The target is the Ecp2 effector protein-like domain-containing protein of Neoarthrinium moseri.

Target sequence: MFRFTTLLTLFPVALAATCANTLPVTGMVCHDFTQSDGTMSAILVNHDRQVVDGMPWKSRNATAQDSTNPVPEPFDVNVCNDSTFVRNNPPNVPSVADCRGVMEWARSNKVAWLLDKHDLASRVFLPLVTSGQCVFAAGSDGGGIPEYGIYFGNQDIADLVEFSIRDHTVNNGVATSGCMKCQTMSTNLGIDWTPACWTMQNV

Starting nanobody, numbered sequentially along the chain: QVQLVESGGGLVRTGGSLRLSCAASGSDVDIFITKWYRQAPGLQREWIATIKSPRRTYYASSVEGRFTGSRENEETVYLYLNNLEPEDTAVYYCEVRLYSTGRNYWGQGTQVTVSS

The two are predicted to dock like this:
């Protein structure tokens, strides 16, 4: 009884929960993460495209900024407008539970990514956040490629996953894609907004 | 040149309500996202709300359920302050990012004073 019960308990928890039990993926860093309901997840996050400085929205023009009263950085990075949504029906659909891991990690971690012109020209969606079998990936719409790339923010991802789960779940699975306009940098003519697309799909 | 003006502050009693306004003026103003902050004397500026679109609004736990933001039009965002408490006394600031510039702009603030 004791050994059998102990083995069963260890089996589900050990398989579900840790970066120690997660195979490495090139360009991704694994984070052990506890969701709001206590669920433990191993979250793979694109590290290679993360940005910390030089983002156009962090420039606070002197017309309004008081340097003697510093402002705490907001947790959310929002650089995309509202998206279209398409419900997809692939052979393998990630579970809502896995996609909730993506949503909650993205909601809880201030991150911006920059997909450069080479990423966008590849016409392959680049994974940004993965939890279990659920991958959120981003790329171009197949049109013109902005010279300075396209930004994506953590709160943009969190919202897209939340709305996908809420509006497009079928039988506890959800697979979606969409397009929106996201901010890009322009050094000569101000700031541009360019089409960007995303997918939420099985690994 | 882009200018932001907060208005609608004032003196109210505990339990009262106010509507704050954040209005952008200048050429080609179209607000992408608005953030509201407040600052009491001697304290650090505190984030309280973000308004992006009807489904994408976020609030600090200290004001959630009492404060509601909405976009009125391309140039103007409101913040409705309900069930005000003396602890809500502060200067309220908006920060907007415009589609045209992709940059953040601050207003000069509007005073809210809640008396007991």
């Amino acid at each position: 009884m004791f050994r059998f019960t102990t083995l069963l308990t260890l089996f589900p928890v050990a398989l579900a929960a840790t970066c120690a039990n997660t195979l490495p993926v090139t360009g991704m860093v694994c984070h052990d993460f506890t969701q709001s309901d206590g669920t433990m997840s191993a979250i793979l996050v694109n590290h290679d495209r993360q940005v910390v400085d030089g983002m156009p929205w962090k420039s606070r023009n002197a017309t309004a900024q008081d340097s003697t009263n510093p402002v705490p950085e907001p947790f959310d990075v929002n650089v995309c407008n509202d998206s279209t949504f398409v419900r997809n029906n692939p052979p393998n659909v990630p579970s809502v539970a896995d996609c909730r891991g993506v949503m909650e990690w993205a909601r809880s971690n201030k991150v911006a990514w920059l997909l450069d012109k080479h990423d966008l020209a590849s016409r392959v969606f680049l994974p940004l956040v993965t939890s279990g079998q659920c991958v959120f990936a981003a790329g171009s719409d197949g049109g013109g490629i902005p010279e300075y790339g396209i930004y994506f923010g953590n709160q943009d991802i969190a919202d897209l996953v939340e709305f996908s789960i809420r509006d497009h779940t079928v039988n506890n699975g959800v697979a979606t894609s969409g397009c929106m306009k996201c901010q890009t940098m322009s050094t000569n003519l101000g700031i541009d907004w360019t089409p960007a697309c995303w997918t939420m799909q099985n690994v | 040149q882009v200018q932001l003006v907060e208005s609608g502050g004032g003196l109210v009693r505990t339990g009262g309500s106010l509507r704050l306004s954040c209005a952008a003026s200048g050429s080609d103003v179209d607000i992408f996202i608005t953030k509201w902050y407040r600052q009491a004397p001697g304290l650090q500026r505190e984030w309280i709300a973000t308004i992006k679109s009807p489904r994408r609004t976020y609030y600090a736990s200290s004001v959630e359920g009492r404060f509601t933001g909405s976009r009125e039009n391309e140039e103007t965002v409101y913040l409705y302050l309900n069930n005000l408490e003396p602890e809500d006394t502060a200067v309220y600031y908006c920060e907007v990012r415009l589609y045209s510039t992709g940059r953040n702009y601050w207003g000069q603030g509007t005073q809210v004073t809640v008396s007991s």

All structures and effects on binding described here are computed predictions, and none has been measured.

## Mutant 1: K52L

In terms of predicted binding, K52L is an improvement over the starting design. The binder's Lys52, in CDR2, forms a salt bridge with target Asp156 and hydrogen bonds to Asn78 and the Cys80 backbone. Leucine keeps only the packing against Asn78, while binder Tyr58 gains a hydrogen bond to that residue. Lysine's bonds may not repay the cost of stripping water from its charge. This mutant becomes the running best.

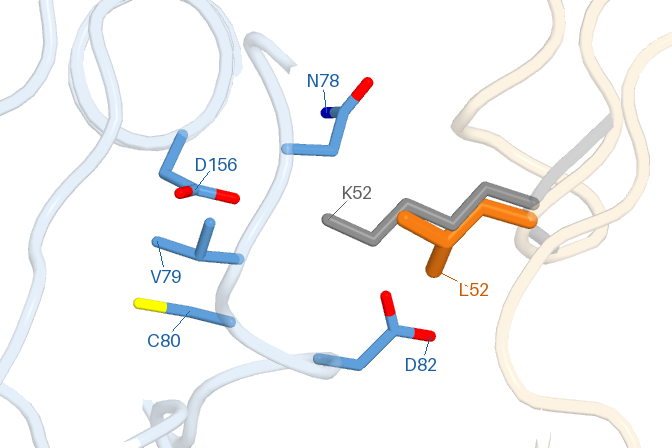
K52L near target Asn78, Cys80 and Asp156, with the old side chain gray, the new one orange and target residues blue. Each close-up shows one of several predicted models, with close polar atoms joined by dashes; the text follows the consensus of the predictions, so the two can differ.

## Mutant 2: L52R

All told, the L52R mutant is predicted to bind the target far more weakly. Leucine rests against target Asn78, but with arginine the complex has no reliable model. Since leucine also outperforms lysine, the site probably disfavors long, charged side chains. Leu52 stays.

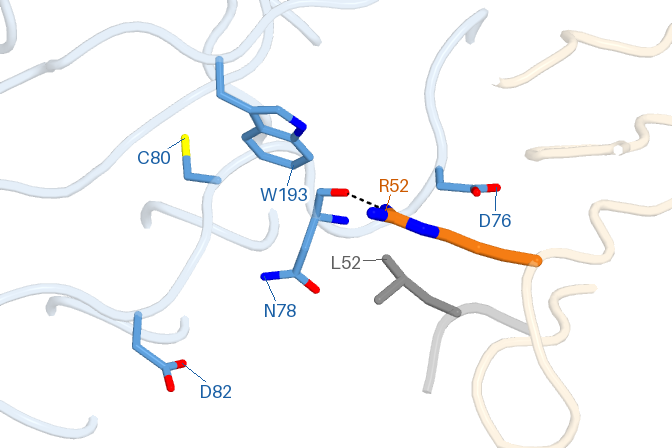
L52R with target Asp76, Asn78, Cys80 and Asp82.

## Mutant 3: Y99F

For Y99F, predicted affinity points sharply down. The binder's Tyr99, in CDR3, lies against target Trp193 and hydrogen-bonds to it through the backbone. Phenylalanine could in principle do both, yet the mutant cannot be placed with confidence. These contacts do not explain why the hydroxyl matters, and Tyr99 is retained.

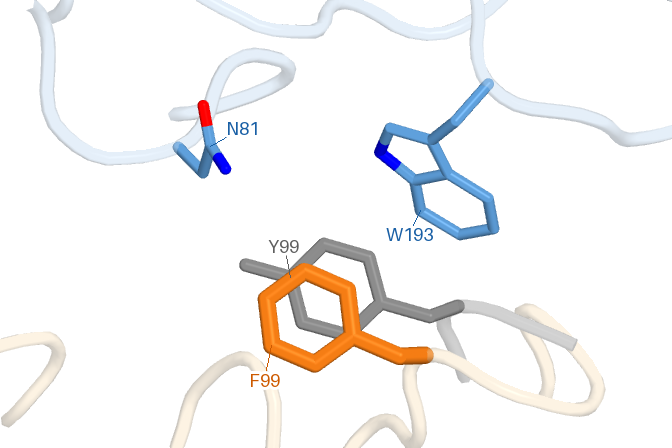
Y99F beside target Asn81 and Trp193.

## Mutant 4: T50F/L52K

Here is what T50F/L52K does to this binder: it greatly lowers predicted affinity. In CDR2, Thr50 grazes target Asn78 and Leu52 sits against it, whereas the mutant finds no convincing binding position. Restoring lysine undoes the earlier gain, and a phenyl ring may crowd the site further. Neither substitution is kept.

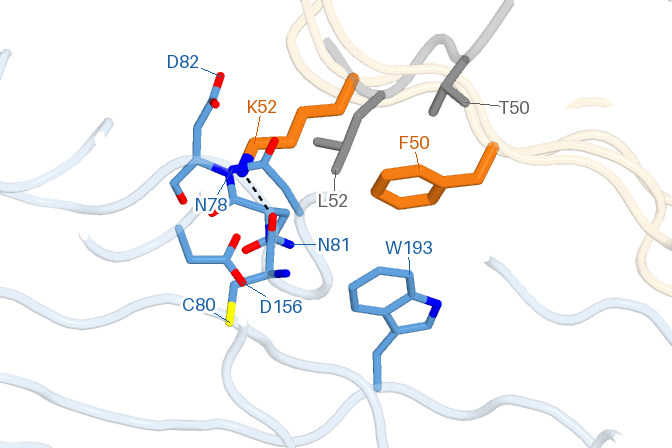
T50F/L52K with target Asn78, Cys80, Asp82 and Asp156.

## Mutant 5: Y58R

Summed up in a word, the prediction for Y58R is better. The binder's Tyr58, in CDR2, hydrogen-bonds to target Asn78 and Asp159 and leans on Gln155. Arginine preserves the Asn78 and Gln155 contacts and forms salt bridges with both Asp76 and Asp159. Binder Lys35 and Thr50 also gain hydrogen bonds to Asp76, the former to its backbone. A positive group seems well suited to lie between two carboxylates, and Y58R joins K52L in the running best.

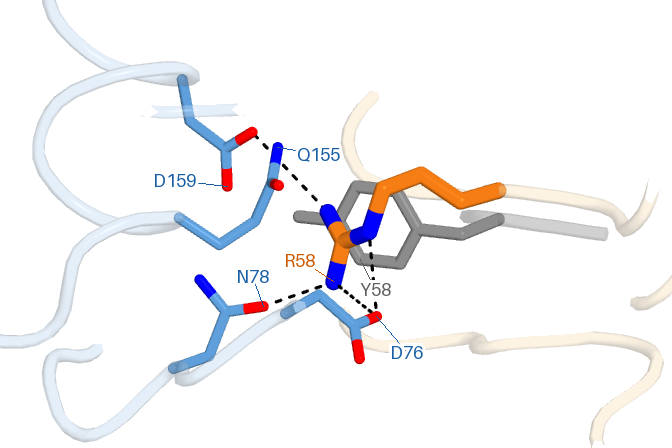
Y58R among target Asp76, Asn78, Gln155 and Asp159.

## Mutant 6: S53G/R97Y

In terms of predicted binding, S53G/R97Y is a long step backward from the running best. Binder Ser53 hydrogen-bonds to target Asp82, while Arg97 in CDR3 lies against target Trp57 and bonds to the Asn78 backbone. The mutant yields no trustworthy complex. Losing either set of contacts could be responsible, and both substitutions are dropped.

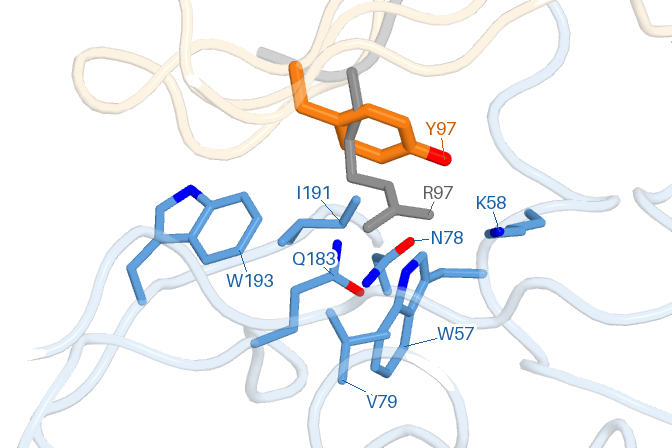
R97Y with target Trp57, Asn78 and Trp193.

## Mutant 7: S53R

All told, the S53R mutant is expected to bind much more weakly. Arginine might seem a natural partner for target Asp82, to which the binder's serine hydrogen-bonds, but no dependable binding arrangement emerges. The position may have room for only a short side chain, and Ser53 remains.

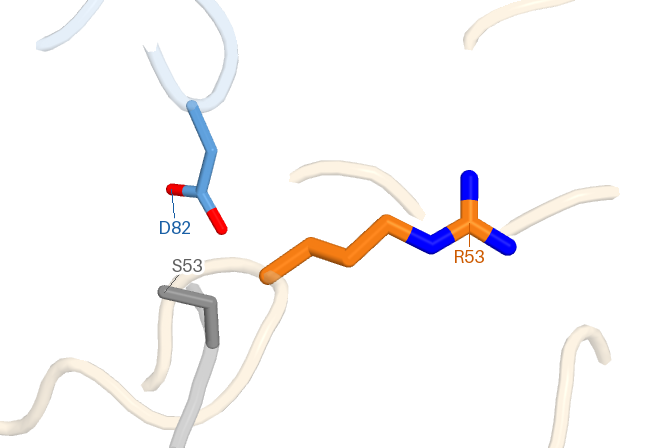
S53R beside target Asp82, with the mutant laid onto the earlier design's pose.

## Mutant 8: R55V

For R55V, computed affinity falls steeply. The binder's Arg55, in CDR2, rests on target Phe163 and pairs with Asp167, although it lies near the like charge of Arg166. Valine merely brushes Asp82 and Phe163, and binder Lys35 and Thr50 lose their hydrogen bonds to target Asp76. The salt bridge and packing apparently outweigh any repulsion, so Arg55 stays.

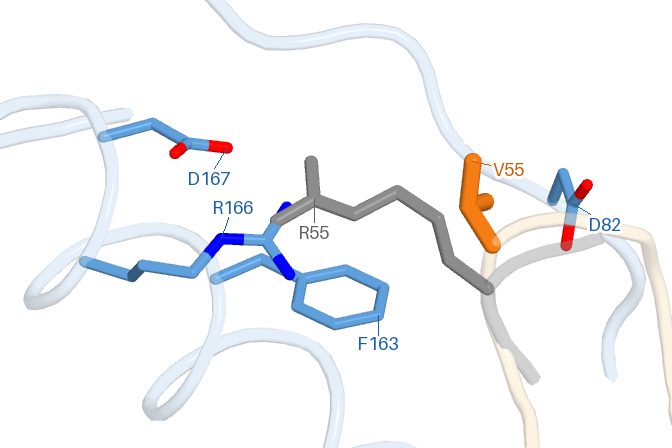
R55V with target Asp82, Phe163, Arg166 and Asp167.

## Mutant 9: R56K

What R56K does to this binder is to lower its predicted affinity markedly. Arg56, in CDR2, forms salt bridges with target Asp82, Asp156 and Asp159 and bonds to the backbone of Cys80 and Asn81. Lysine still packs against Asp159 and Phe163, but of the polar links it retains only those to Asp82 and Asn81, and the binder shifts. A single ammonium group probably cannot serve as many partners as arginine's broad guanidinium. Arg56 is retained.

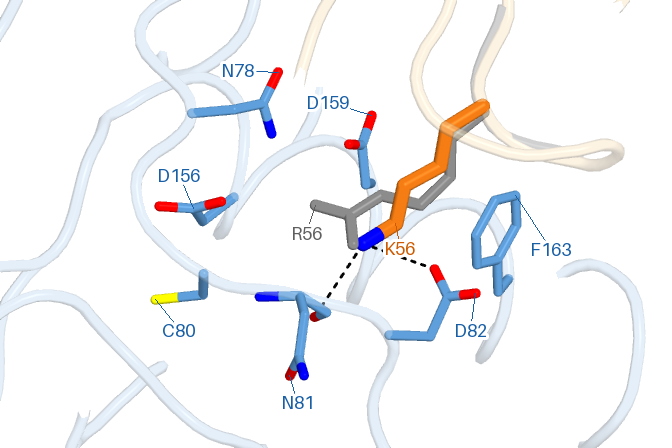
R56K among target Cys80, Asn81, Asp82, Asp156 and Asp159.

## Mutant 10: R58I

Put briefly, the prediction for R58I is much worse. The binder's Arg58 bridges target Asp76 and Asp159, which a short hydrocarbon cannot do. The binder is modelled in a different pose, with Ile58 only skimming target Val51 and Val52. This suggests that Arg58, which stays, helps set the binding orientation.

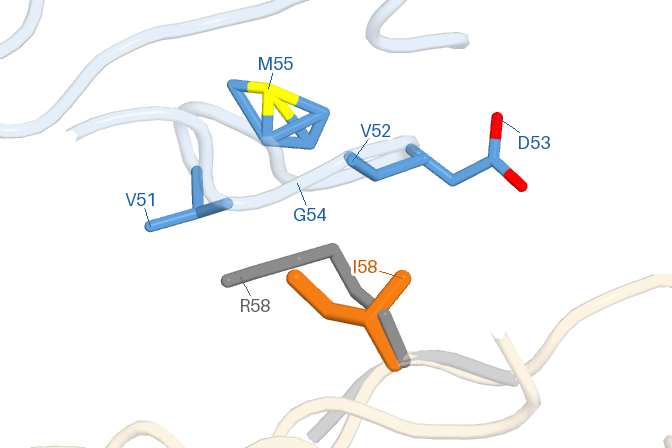
R58I near target Val51 and Val52, with the old binder laid onto the new pose.

## Mutant 11: R97Q/Y99R

In terms of modelled binding, R97Q/Y99R falls far behind the running best. In CDR3, Gln97 still contacts target Trp57 but lacks arginine's bond to the Asn78 backbone. Binder Arg99 preserves tyrosine's contacts with target Trp193 and trades packing against Asn81 for a hydrogen bond. Binder Phe32 and Lys35 also lose contacts. The effects of the two substitutions cannot be separated, and neither is carried forward.

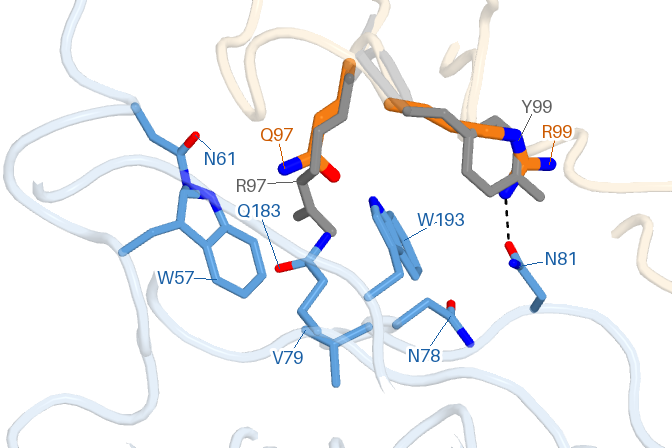
R97Q/Y99R with target Trp57, Asn78, Asn81 and Trp193.

## Mutant 12: F32Y/R55L

All told, the F32Y/R55L mutant is predicted to bind far less tightly. In CDR1, Tyr32 keeps most of phenylalanine's packing and adds hydrogen bonds to the backbone of target Val79 and Cys80. Binder Leu55 still meets target Phe163 but gives up the Asp167 salt bridge. That loss echoes R55V and is a plausible cause, although the tyrosine is never tested alone. The running best is unchanged.

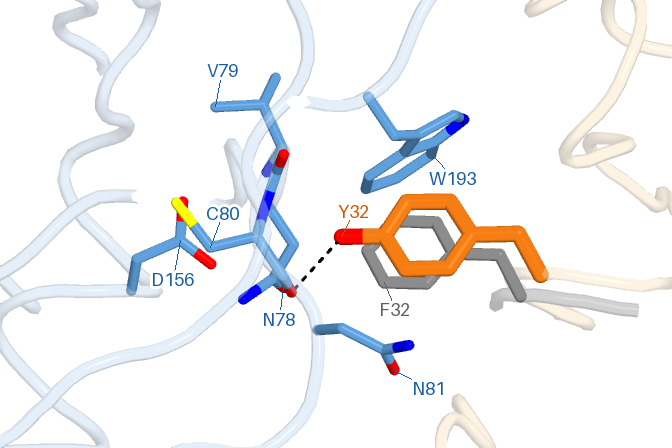
F32Y beside target Asn78, Val79, Cys80 and Trp193.

## Mutant 13: I33Q/R103V

For I33Q/R103V, predicted affinity goes up. In CDR1, Gln33 replaces isoleucine's packing against target Asn78 with a hydrogen bond. In CDR3, Val103 maintains contact with target Arg60 without bringing a second positive charge close to it. Binder Arg56 gains a bond to target Asn78 while releasing Asn81 and Asp82. The new hydrogen bonds, the relief of repulsion or both may account for the gain, and the pair enters the running best.

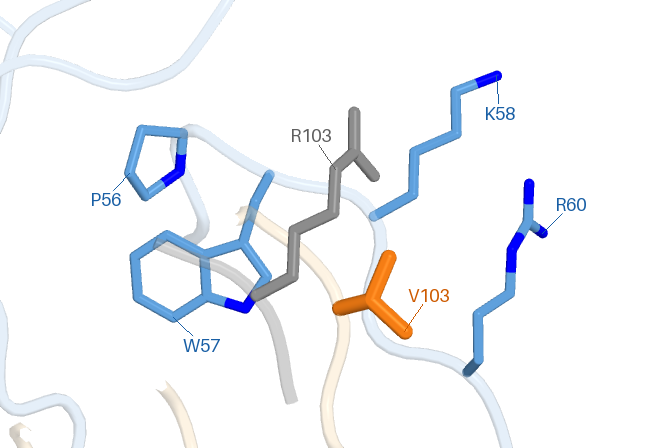
R103V near target Trp57, Lys58 and Arg60.

## Mutant 14: R56K

Here is what R56K does in this new background: it again cuts predicted affinity severely. Lysine pairs with target Asp82 in place of arginine's partners Asp156 and Asp159, and both it and binder Gln33 lack the earlier hydrogen bonds to target Asn78. Both lysine mutants forfeit the same two aspartates, which suggests that these matter more than Asp82. Arg56 stays.

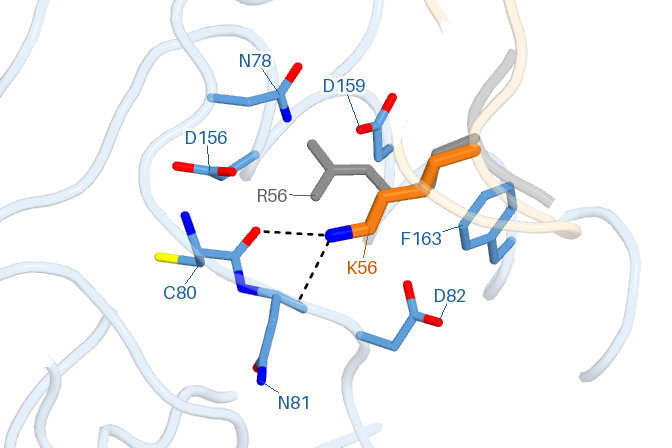
R56K with target Asn78, Asp82, Asp156 and Asp159.

## Mutant 15: N104Q

In a word, the predicted effect of N104Q is neutral. Asn104, in CDR3, makes only glancing contact with target Trp57, Ser59 and Arg60, and glutamine is similarly loose against Arg60 to Thr63 and Glu73. Neither amide appears to contribute much, and Asn104 is kept.

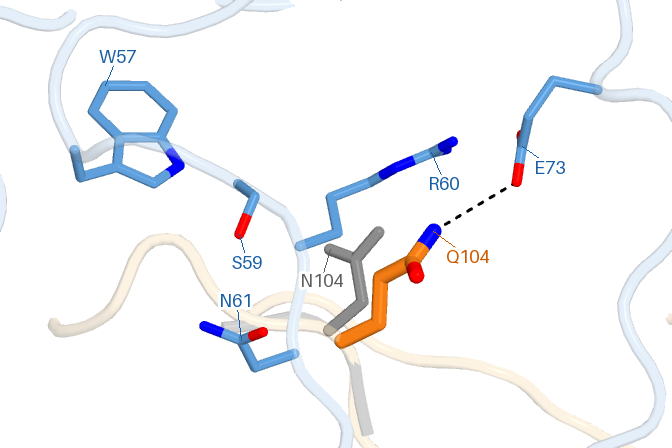
N104Q near target Trp57, Arg60, Asn61 and Glu73.

## What the target asks of a binder

The best design overall is mutant 13, which carries I33Q/K52L/Y58R/R103V. Its interface is modelled with confidence, and its predicted binding is far better than that of the starting nanobody.

Final sequence: QVQLVESGGGLVRTGGSLRLSCAASGSDVDIFQTKWYRQAPGLQREWIATILSPRRTRYASSVEGRFTGSRENEETVYLYLNNLEPEDTAVYYCEVRLYSTGVNYWGQGTQVTVSS

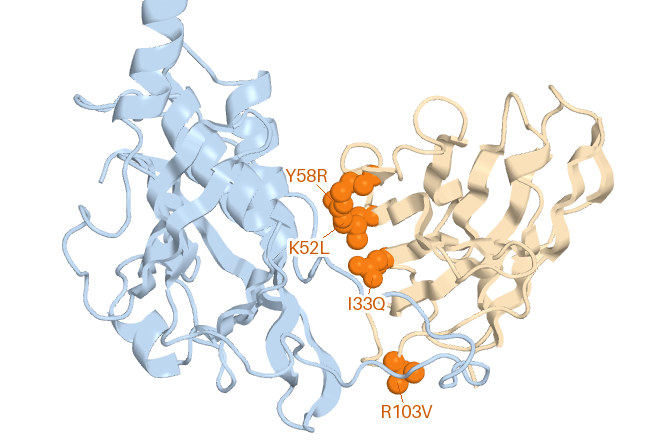
The final complex, with the target pale blue, the binder pale orange and the side chains that differ from the start as orange spheres.

The predictions favor arginine at binder positions 55, 56 and 58, facing the acidic helix that bears target Asp156, Asp159 and Asp167. Arg58 also reaches target Asp76, which it shares with binder Lys35. Lysine at 56 and the hydrocarbon side chains tried at 55 and 58 fare poorly.

Around the target loop from Asn78 to Asp82, the favored binder has neutral side chains: Phe32 and Leu52 for packing, and Gln33 and a small Ser53 for hydrogen bonds. Positive charge at 52 or 53 is best avoided despite the nearby aspartates, as, probably, is bulk at 50.

In CDR3, the predictions favor keeping Arg97 against target Trp57 and the Asn78 backbone, and Tyr99, hydroxyl included, against target Trp193. An uncharged residue at binder position 103 appears to suit target Arg60, though the evidence for Val103 is shared with Gln33. Binder position 104 accepts either amide.